The starting design was an antibody Fv modelled against methylmalonyl-CoA epimerase from a Chloroflexota bacterium. Its light chain lay across a helix and a neighboring strand, while its heavy chain reached that strand and a nearby loop. All structures and binding effects here were computed, not measured.

Target sequence: MKRVHHVGIAVADLDAAIKLYTDTLGGRLERRGRVEGLEFALIDAGGDELELLAPDDAESAIGKFVKERGPGIHHVAYGVDDIHRELDRLRAAGLEQAGDVRTGVHGTPIVFLHPKSVGGVLTELVQE

Starting Fv: VH: EVQLQESGAELMKPGASVKISCKATGYTFTGLFIEWIKQRPGHSLEWIGEIVVGAGQTYYNEKVKGKVTFTADASSNTAYMQLSSLTSEDSAVYYCARLKKYIRYWGQGTTLTVSS VL: DIELTQSPATLSVTPGDSVSLSCRASQSVLKTLHWYQQKSHESPRLLIKYVSELMSGIPSRFSGSGSGTDFTLSINSVETEDFGVYFCQQNYSETPTFGGGTKLDIK

Backbone model:
Amino acid sequence: MKRVHHVGIAVADLDAAIKLYTDTLGGRLERRGRVEGLEFALIDAGGDELELLAPDDAESAIGKFVKERGPGIHHVAYGVDDIHRELDRLRAAGLEQAGDVRTGVHGTPIVFLHPKSVGGVLTELVQE
Amino acid sequence: EVQLQESGAELMKPGASVKISCKATGYTFTGLFIEWIKQRPGHSLEWIGEIVVGAGQTYYNEKVKGKVTFTADASSNTAYMQLSSLTSEDSAVYYCARLKKYIRYWGQGTTLTVSS
Amino acid sequence: DIELTQSPATLSVTPGDSVSLSCRASQSVLKTLHWYQQKSHESPRLLIKYVSELMSGIPSRFSGSGSGTDFTLSINSVETEDFGVYFCQQNYSETPTFGGGTKLDIK
């Protein structure tokens, strides 16, 4: 683990959240886009990154999160040099991955760790 | 110092295809979005789309759907844009660029001329 | 797509004059609006990001203001090196767009 890469935040309305995190809280919109099931926005906060996630589909993972818990912090992501090597190390330490390695919104490999194996916090590894 | 170096000017016939390259020096493209931008003579700049070097994820402006293909080679730190079925409307200067976050760099531009 | 309308299309001025260039967006882009300068036969250069943040090395005679839909680039006491075309650009939406440009010419 090299650093905190970003904090993922589930929101109900992406445009309203962008306005809050830029005009009100002073962040900078770096990029927005859409992938299957969600819209996202990357906000620069003084050199650190917030990843806003809004559901396109109420039945998506993000949609269910917002419906059941309301908007809030969804996950923390950490940068790693080699995602497969890090997974091997973490597996030997007893941590479980949640799903397969895939391409994230930053266009690089990512994987989630099961919340129960990381103290209840949904955790993402991002290859840098 | 970061520099984006594009391939040289191209003179092409209608119906041909061309591939323009963009190589970074002083910085690694891997994991970064590389933007492609078109400028016809006397016109403004038009965003064509972007590619993430390494992962290969691409996004295209809907207006260029079917005209343009992005590829990249992370080992050579180079992004590519291919234009197919060239017409005179494709005559323009094409820039590769980094317009986001900490790197705001433009290539020197590649002039494409399509004439019979 | 969010359309950016720049006015005037051309400004003819004498070095030493002060000018203001307008950029109007078809819908709010909040403060996600940037300004570029392009000199003849050169690639564009980023002058100002996020409405008013001058890039390193850009002279303080350049400034920017606005929010939402109406934005202004100001140049106090134009110098001969400032002649060229100025573009605004938004990246609030998924598809970044540019204005049509304002050409700053010597009178």
């Amino acid at each position: 683990m090299k650093r905190v890469h970003h904090v993922g935040i589930a929101v109900a309305d992406l445009d309203a959240a962008i306005k809050l995190y830029t005009d009100t809280l002073g962040g900078r919109l770096e990029r927005r886009g859409r992938v299957e099931g969600l819209e996202f926005a990357l906000i620069d906060a003084g050199g650190d990154e917030l990843e806003l996630l809004a559901p396109d589909d109420a039945e998506s993972a993000i949609g269910k999160f917002v419906k059941e818990r309301g908007p809030g912090i969804h996950h923390v992501a950490y940068g790693v040099d080699d995602i497969h090597r890090e997974l091997d190390r973490l597996r030997a330490a007893g941590l479980e991955q949640a799903g397969d390695v895939r391409t994230g919104v930053h266009g690089t490999p990512i994987v989630f760790l099961h919340p129960k194996s990381v103290g209840g916090v949904l955790t993402e590894l991002v290859q840098e | 110092e970061v520099q984006l170096q594009e391939s040289g000017a191209e003179l092409m016939k209608p119906g041909a295809s061309v591939k323009i390259s963009c190589k970074a020096t002083g910085y690694t493209f891997t994991g970064l979005f590389i933007e492609w931008i078109k400028q016809r003579p006397g016109h403004s700049l038009e965003w064509i789309g972007e590619i993430v070097v390494g992962a290969g994820q691409t996004y295209y402006n809907e207006k260029v759907k079917g005209k343009v293909t992005f590829t990249a080679d992370a080992s050579s730190n180079t992004a590519y844009m291919q234009l197919s079925s060239l017409t005179s409307e494709d005559s323009a200067v094409y820039y590769c660029a980094r317009l986001k976050k900490y790197i705001r760099y433009w290539g020197q531009g590649t002039t494409l001329t399509v004439s019979s | 797509d969010i359309e950016l309308t720049q006015s005037p299309a051309t400004l003819s001025v004498t070095p030493g004059d002060s000018v203001s260039l307008s950029c109007r967006a078809s819908q709010s882009v909040l403060k996600t609006l940037h300004w570029y300068q392009q000199k003849s036969h050169e690639s564009p250069r980023l002058l100002i990001k996020y409405v008013s943040e001058l890039m390193s090395g850009i002279p303080s005679r350049f400034s920017g203001s606005g929010s939402g839909t109406d934005f202004t680039l100001s140049i106090n006491s134009v110098e001969t090196e400032d002649f060229g075309v100025y573009f605004c650009q938004q990246n609030y939406s998924e598809t970044p767009t540019f204005g049509g440009g304002t050409k700053l010419d010597i009178k």

Numbering runs sequentially along each chain, without an antibody scheme. Light Leu30 and Tyr92 covered the target helix around Ile18. Light Thr32, Tyr50, Glu53, Asn91 and Glu94 lined the target strand from Arg28 to Arg34, joined by heavy Glu50 and Lys101. Heavy Phe33 and Val52 rested on the target's His106 and Gly107. Each candidate was built on the baseline, the best design up to then, and compared with it.

The first candidate, light L30Y, replaced the CDR-L1 leucine that sat against target Ile18 and Lys19. It was computed to be strongly unfavorable. No reliable pose emerged, so it is only an inference that the ring was too bulky for this spot.

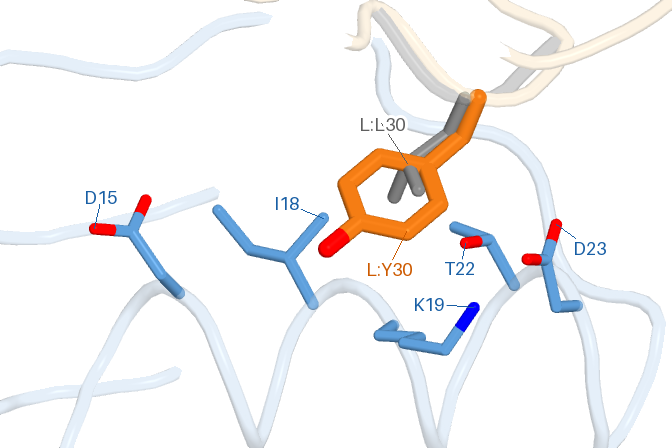
Light L30Y (old side chain gray, new orange) is overlaid on the earlier pose near target Ile18, Lys19 and Thr22 (blue). Dashes in these pictures mark polar contacts in a single prediction; the description keeps to bonds found in a majority of the models.

Light L30V put a smaller side chain at the same helix contact. This was predicted to destabilize the complex severely, again leaving the pose uncertain. Valine is shorter and branches near the backbone, so it may not have reached the surface that leucine covered.

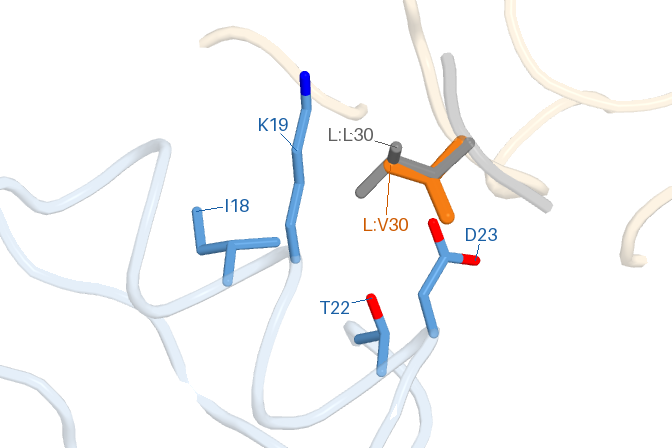
Light L30V is shown with target Ile18, Lys19, Thr22 and Asp23.

Light T32I and S93D came together. Thr32 had leaned on target Leu29, while Ser93 only grazed target Arg32. The pair was computed to be highly unfavorable and gave no dependable pose. Either the added bulk or the new charge could have been responsible.

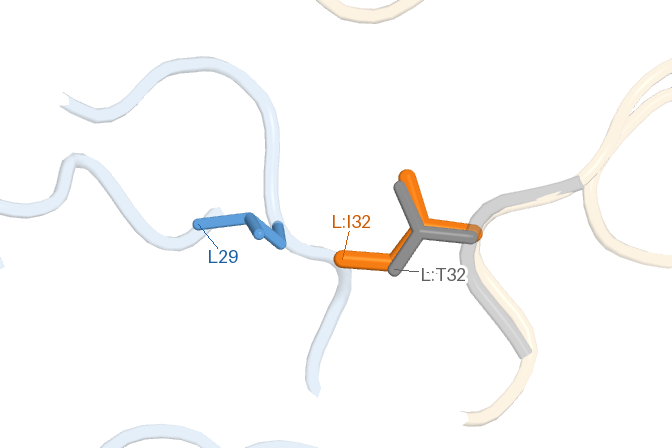
Light T32I is superimposed on the earlier pose beside target Leu29.

Heavy G31N changed a glycine that brushed target His106 and Thr108, and light E53Q accompanied it, neutralizing the salt-bridge partner of target Arg28. Together they were predicted to destabilize the complex greatly, and the placement became unclear. Losing the charge pair is a plausible cause, but neither edit was tested alone.

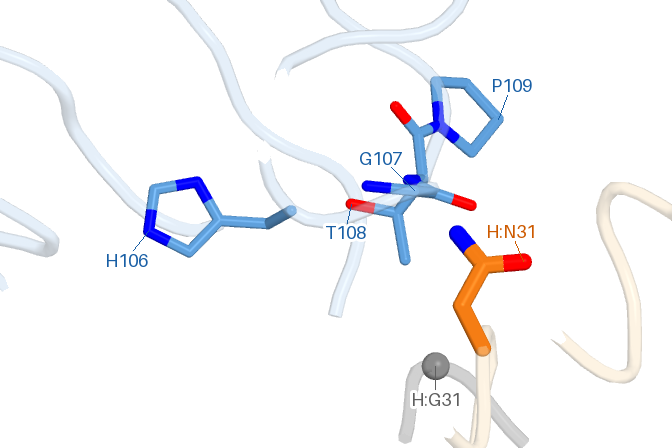
Heavy G31N is overlaid on the earlier pose near target His106, Gly107 and Thr108.

Light N91Q lengthened a CDR-L3 amide that hydrogen-bonded to the backbone of target Glu30. The edit was computed to be favorable and entered the baseline. Glutamine kept the bond, while light Lys49 came close to the like-charged target Arg28. A longer side chain may have fitted the gap more comfortably, though the contacts showed no clear gain.

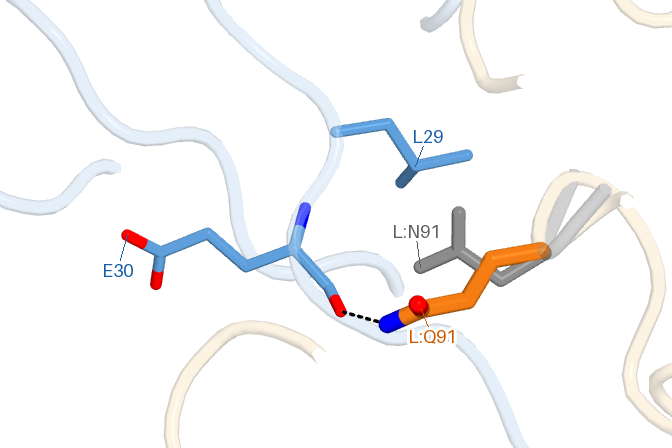
Light N91Q is shown beside target Leu29 and Glu30.

Heavy G54S added a hydroxyl in CDR-H2, where glycine had made no lasting contact. Its computed effect was neutral, so the baseline stayed. Serine did form a hydrogen bond to the backbone of target Gly107, but such a bond may only repay the cost of displacing water.

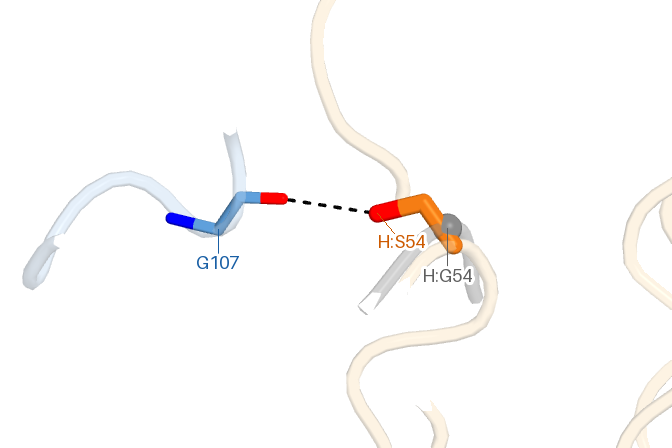
Heavy G54S is shown next to target Gly107.

Light Q91M removed the amide bonded to the backbone of target Glu30. It was predicted to stabilize the complex and was kept. Methionine only skimmed target Leu29, Glu30 and Arg31. Elsewhere, heavy Ala55 gained packing and a backbone hydrogen bond with target Gly107, heavy Val52 replaced heavy Phe33 against target His106, and light Tyr92 left target Leu29. The benefit may have come from this resettling, and the bond at position 91 appeared dispensable.

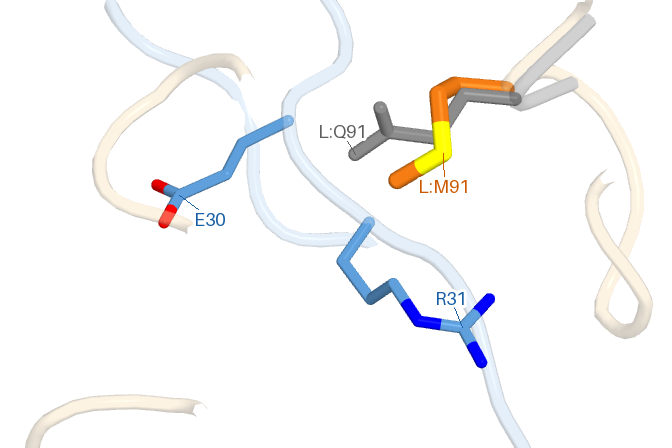
Light Q91M is shown with target Glu30 and Arg31.

Heavy Y102G stripped a CDR-H3 ring that had no persistent contact with the target. The result was computed to be favorable, making this the baseline. Glycine made no steady contact either, but heavy Phe33 now rested on target His106 and Gly107, and light Tyr92 gained a backbone hydrogen bond with target Arg32. The contacts just acquired by heavy Val52 and Ala55 disappeared. The effect was presumably indirect, perhaps through a less crowded or more flexible loop.

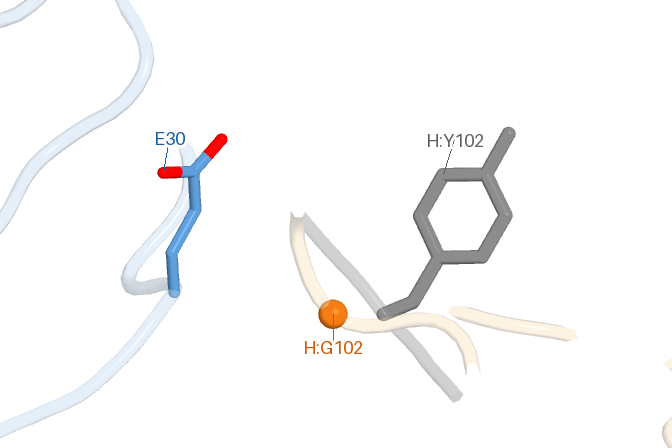
Heavy Y102G is shown with target Glu30.

Light L30I exchanged the leucine on target Ile18 and Lys19 for its isomer. The prediction was that it destabilized the complex, and it was dropped. Isoleucine lay against target Thr22 instead, and light Lys49 again approached target Arg28. Since size and hydrophobicity were preserved, leucine's shape seemed to matter.

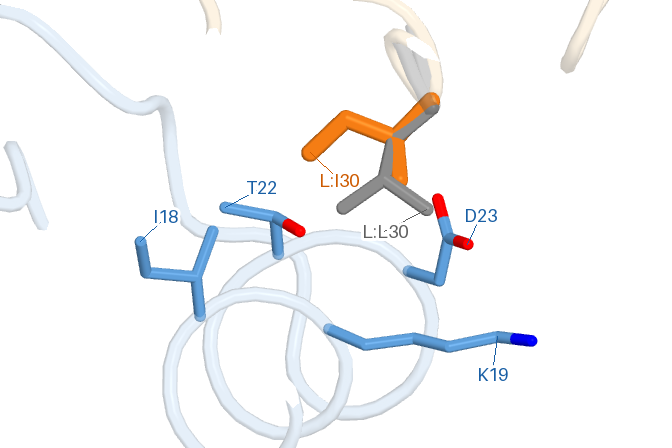
Light L30I is shown with target Ile18, Lys19, Thr22 and Asp23.

The next candidate combined heavy G54S, at the glycine lacking stable contacts, with light M91Q, at the methionine grazing target Leu29 and Glu30. This pairing was predicted to stabilize the complex, and both edits were carried forward. Ser54 bonded to the backbone of target Gly107, while Gln91 made only glancing contact. Heavy Leu99 took over from heavy Phe33 against target Arg31, and light Tyr92 returned to target Leu29. Serine had been neutral earlier and methionine had beaten glutamine, so their value probably depended on context, possibly including heavy Gly102. Neither edit can be credited alone.

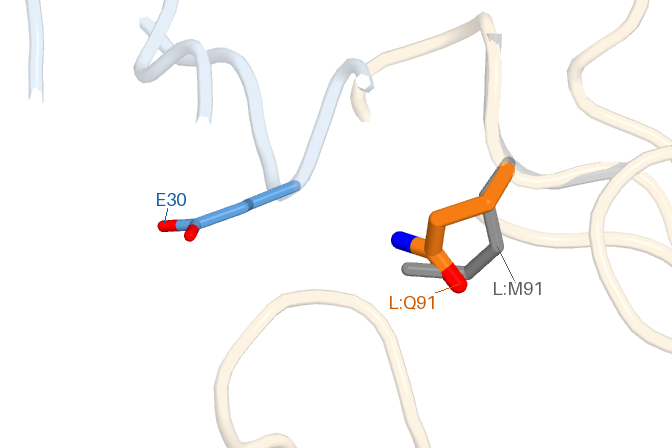
Light M91Q is shown beside target Glu30.

Heavy L99E put an acid in place of the CDR-H3 leucine lying against target Arg31. It was computed to be unfavorable. Glutamate formed no salt bridge with that arginine and merely brushed target Glu30. It likely gave up nonpolar packing while bringing two negative charges near each other.

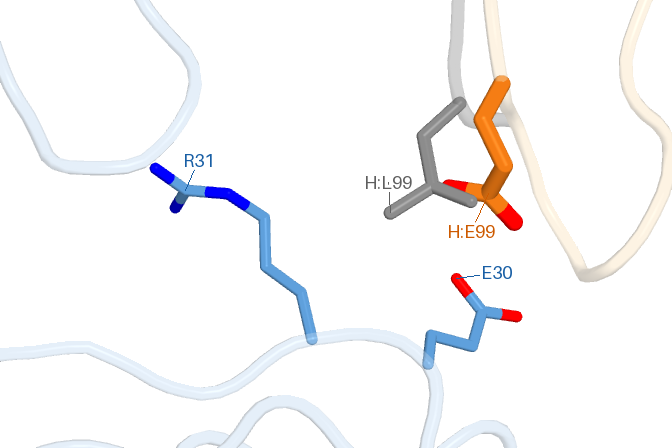
Heavy L99E is shown with target Glu30 and Arg31.

Heavy A55G removed a methyl group resting on target Thr103, while light L30I altered the contact with target Ile18 and Lys19. The combination was predicted to destabilize the complex. Gly55 hardly reached Thr103, which heavy Gln57 now contacted, and Ile30 met target Lys19 and Thr22 but missed Ile18. The earlier result for L30I suggests it could account for the loss, leaving the effect of A55G unresolved.

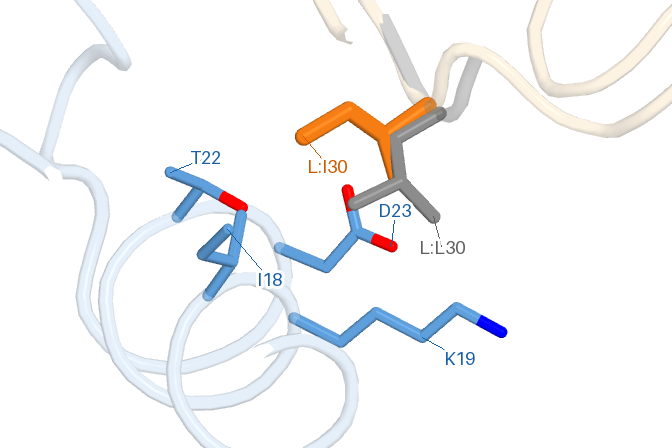
Light L30I, from the paired edit, is shown with target Ile18, Lys19 and Thr22.

Heavy L99G deleted the side chain covering target Arg31. The computed effect was strongly unfavorable. Glycine held no contact, heavy Phe33 lost target His106 and Gly107, and heavy Ser54 lost its hydrogen bond. Heavy Glu50 gained a salt bridge with Arg31, but heavy Lys100, now against target Glu30, also brought positive charge near that arginine. Leucine probably both covered Arg31 and helped position the heavy chain.

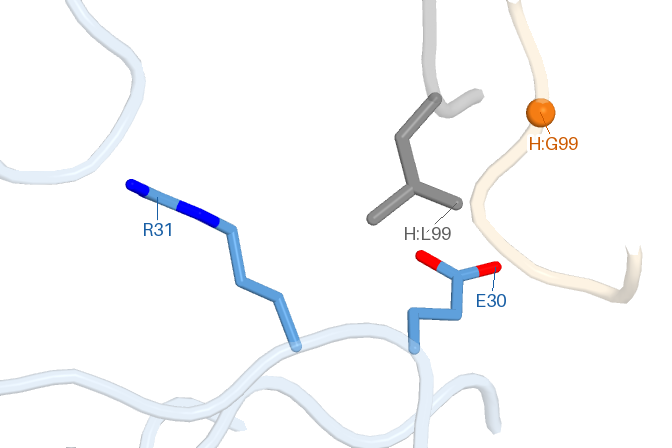
Heavy L99G is shown with target Glu30 and Arg31.

Heavy V52I enlarged the valine on target Gly107, and light L30Q made the leucine on target Ile18 and Lys19 polar. These edits were predicted to destabilize the complex substantially. Ile52 still met Gly107, but Gln30 retained only Lys19, and heavy Ala55 left target Thr103. Losing Ile18 fits the other results at light position 30, although V52I may have contributed.

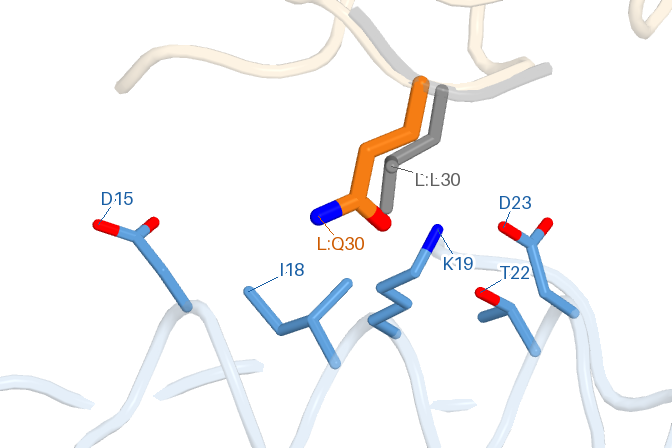
Light L30Q is shown with target Asp15, Ile18, Lys19, Thr22 and Asp23.

The best design overall differed from the start by heavy G54S, heavy Y102G and light N91Q. It was computed to be far more favorable, with a confidently modelled interface.

Final Fv: VH: EVQLQESGAELMKPGASVKISCKATGYTFTGLFIEWIKQRPGHSLEWIGEIVVSAGQTYYNEKVKGKVTFTADASSNTAYMQLSSLTSEDSAVYYCARLKKGIRYWGQGTTLTVSS VL: DIELTQSPATLSVTPGDSVSLSCRASQSVLKTLHWYQQKSHESPRLLIKYVSELMSGIPSRFSGSGSGTDFTLSINSVETEDFGVYFCQQQYSETPTFGGGTKLDIK

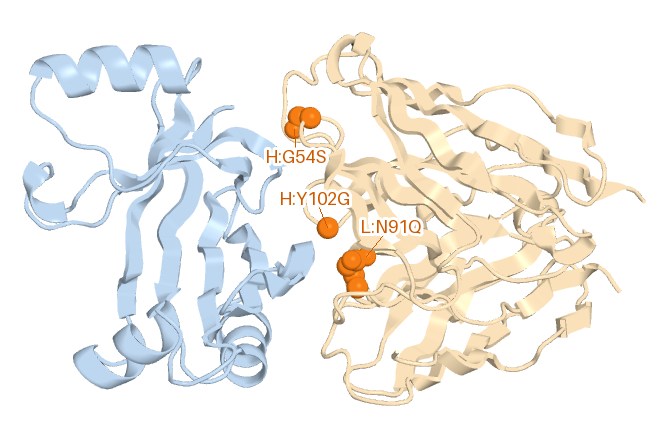
The final complex is shown with the target pale blue, the binder pale orange and the changed side chains as orange spheres.

For this target, the predictions favored leucine at two positions: light 30, against the helix at Ile18 and Lys19, and heavy 99, against Arg31. At the target's His106 and Gly107 loop, they favored nonpolar packing from heavy Phe33 and Val52, with heavy Ala55 on target Thr103 and, depending on context, a hydrogen bond from heavy Ser54. Glycine was preferred to tyrosine at heavy 102, and a longer side chain than asparagine at light 91.

The final model also relied on contacts that were never tested singly. Light Thr32, Tyr50 and Tyr92 surrounded target Leu29, with Tyr92 bonding to target Asp15. Salt bridges joined light Glu53 to target Arg28, light Glu94 to target Arg34, and heavy Lys101 to target Asp44. The predictions argued most clearly against aromatic or beta-branched replacements at light 30, and against an acid or a missing side chain at heavy 99.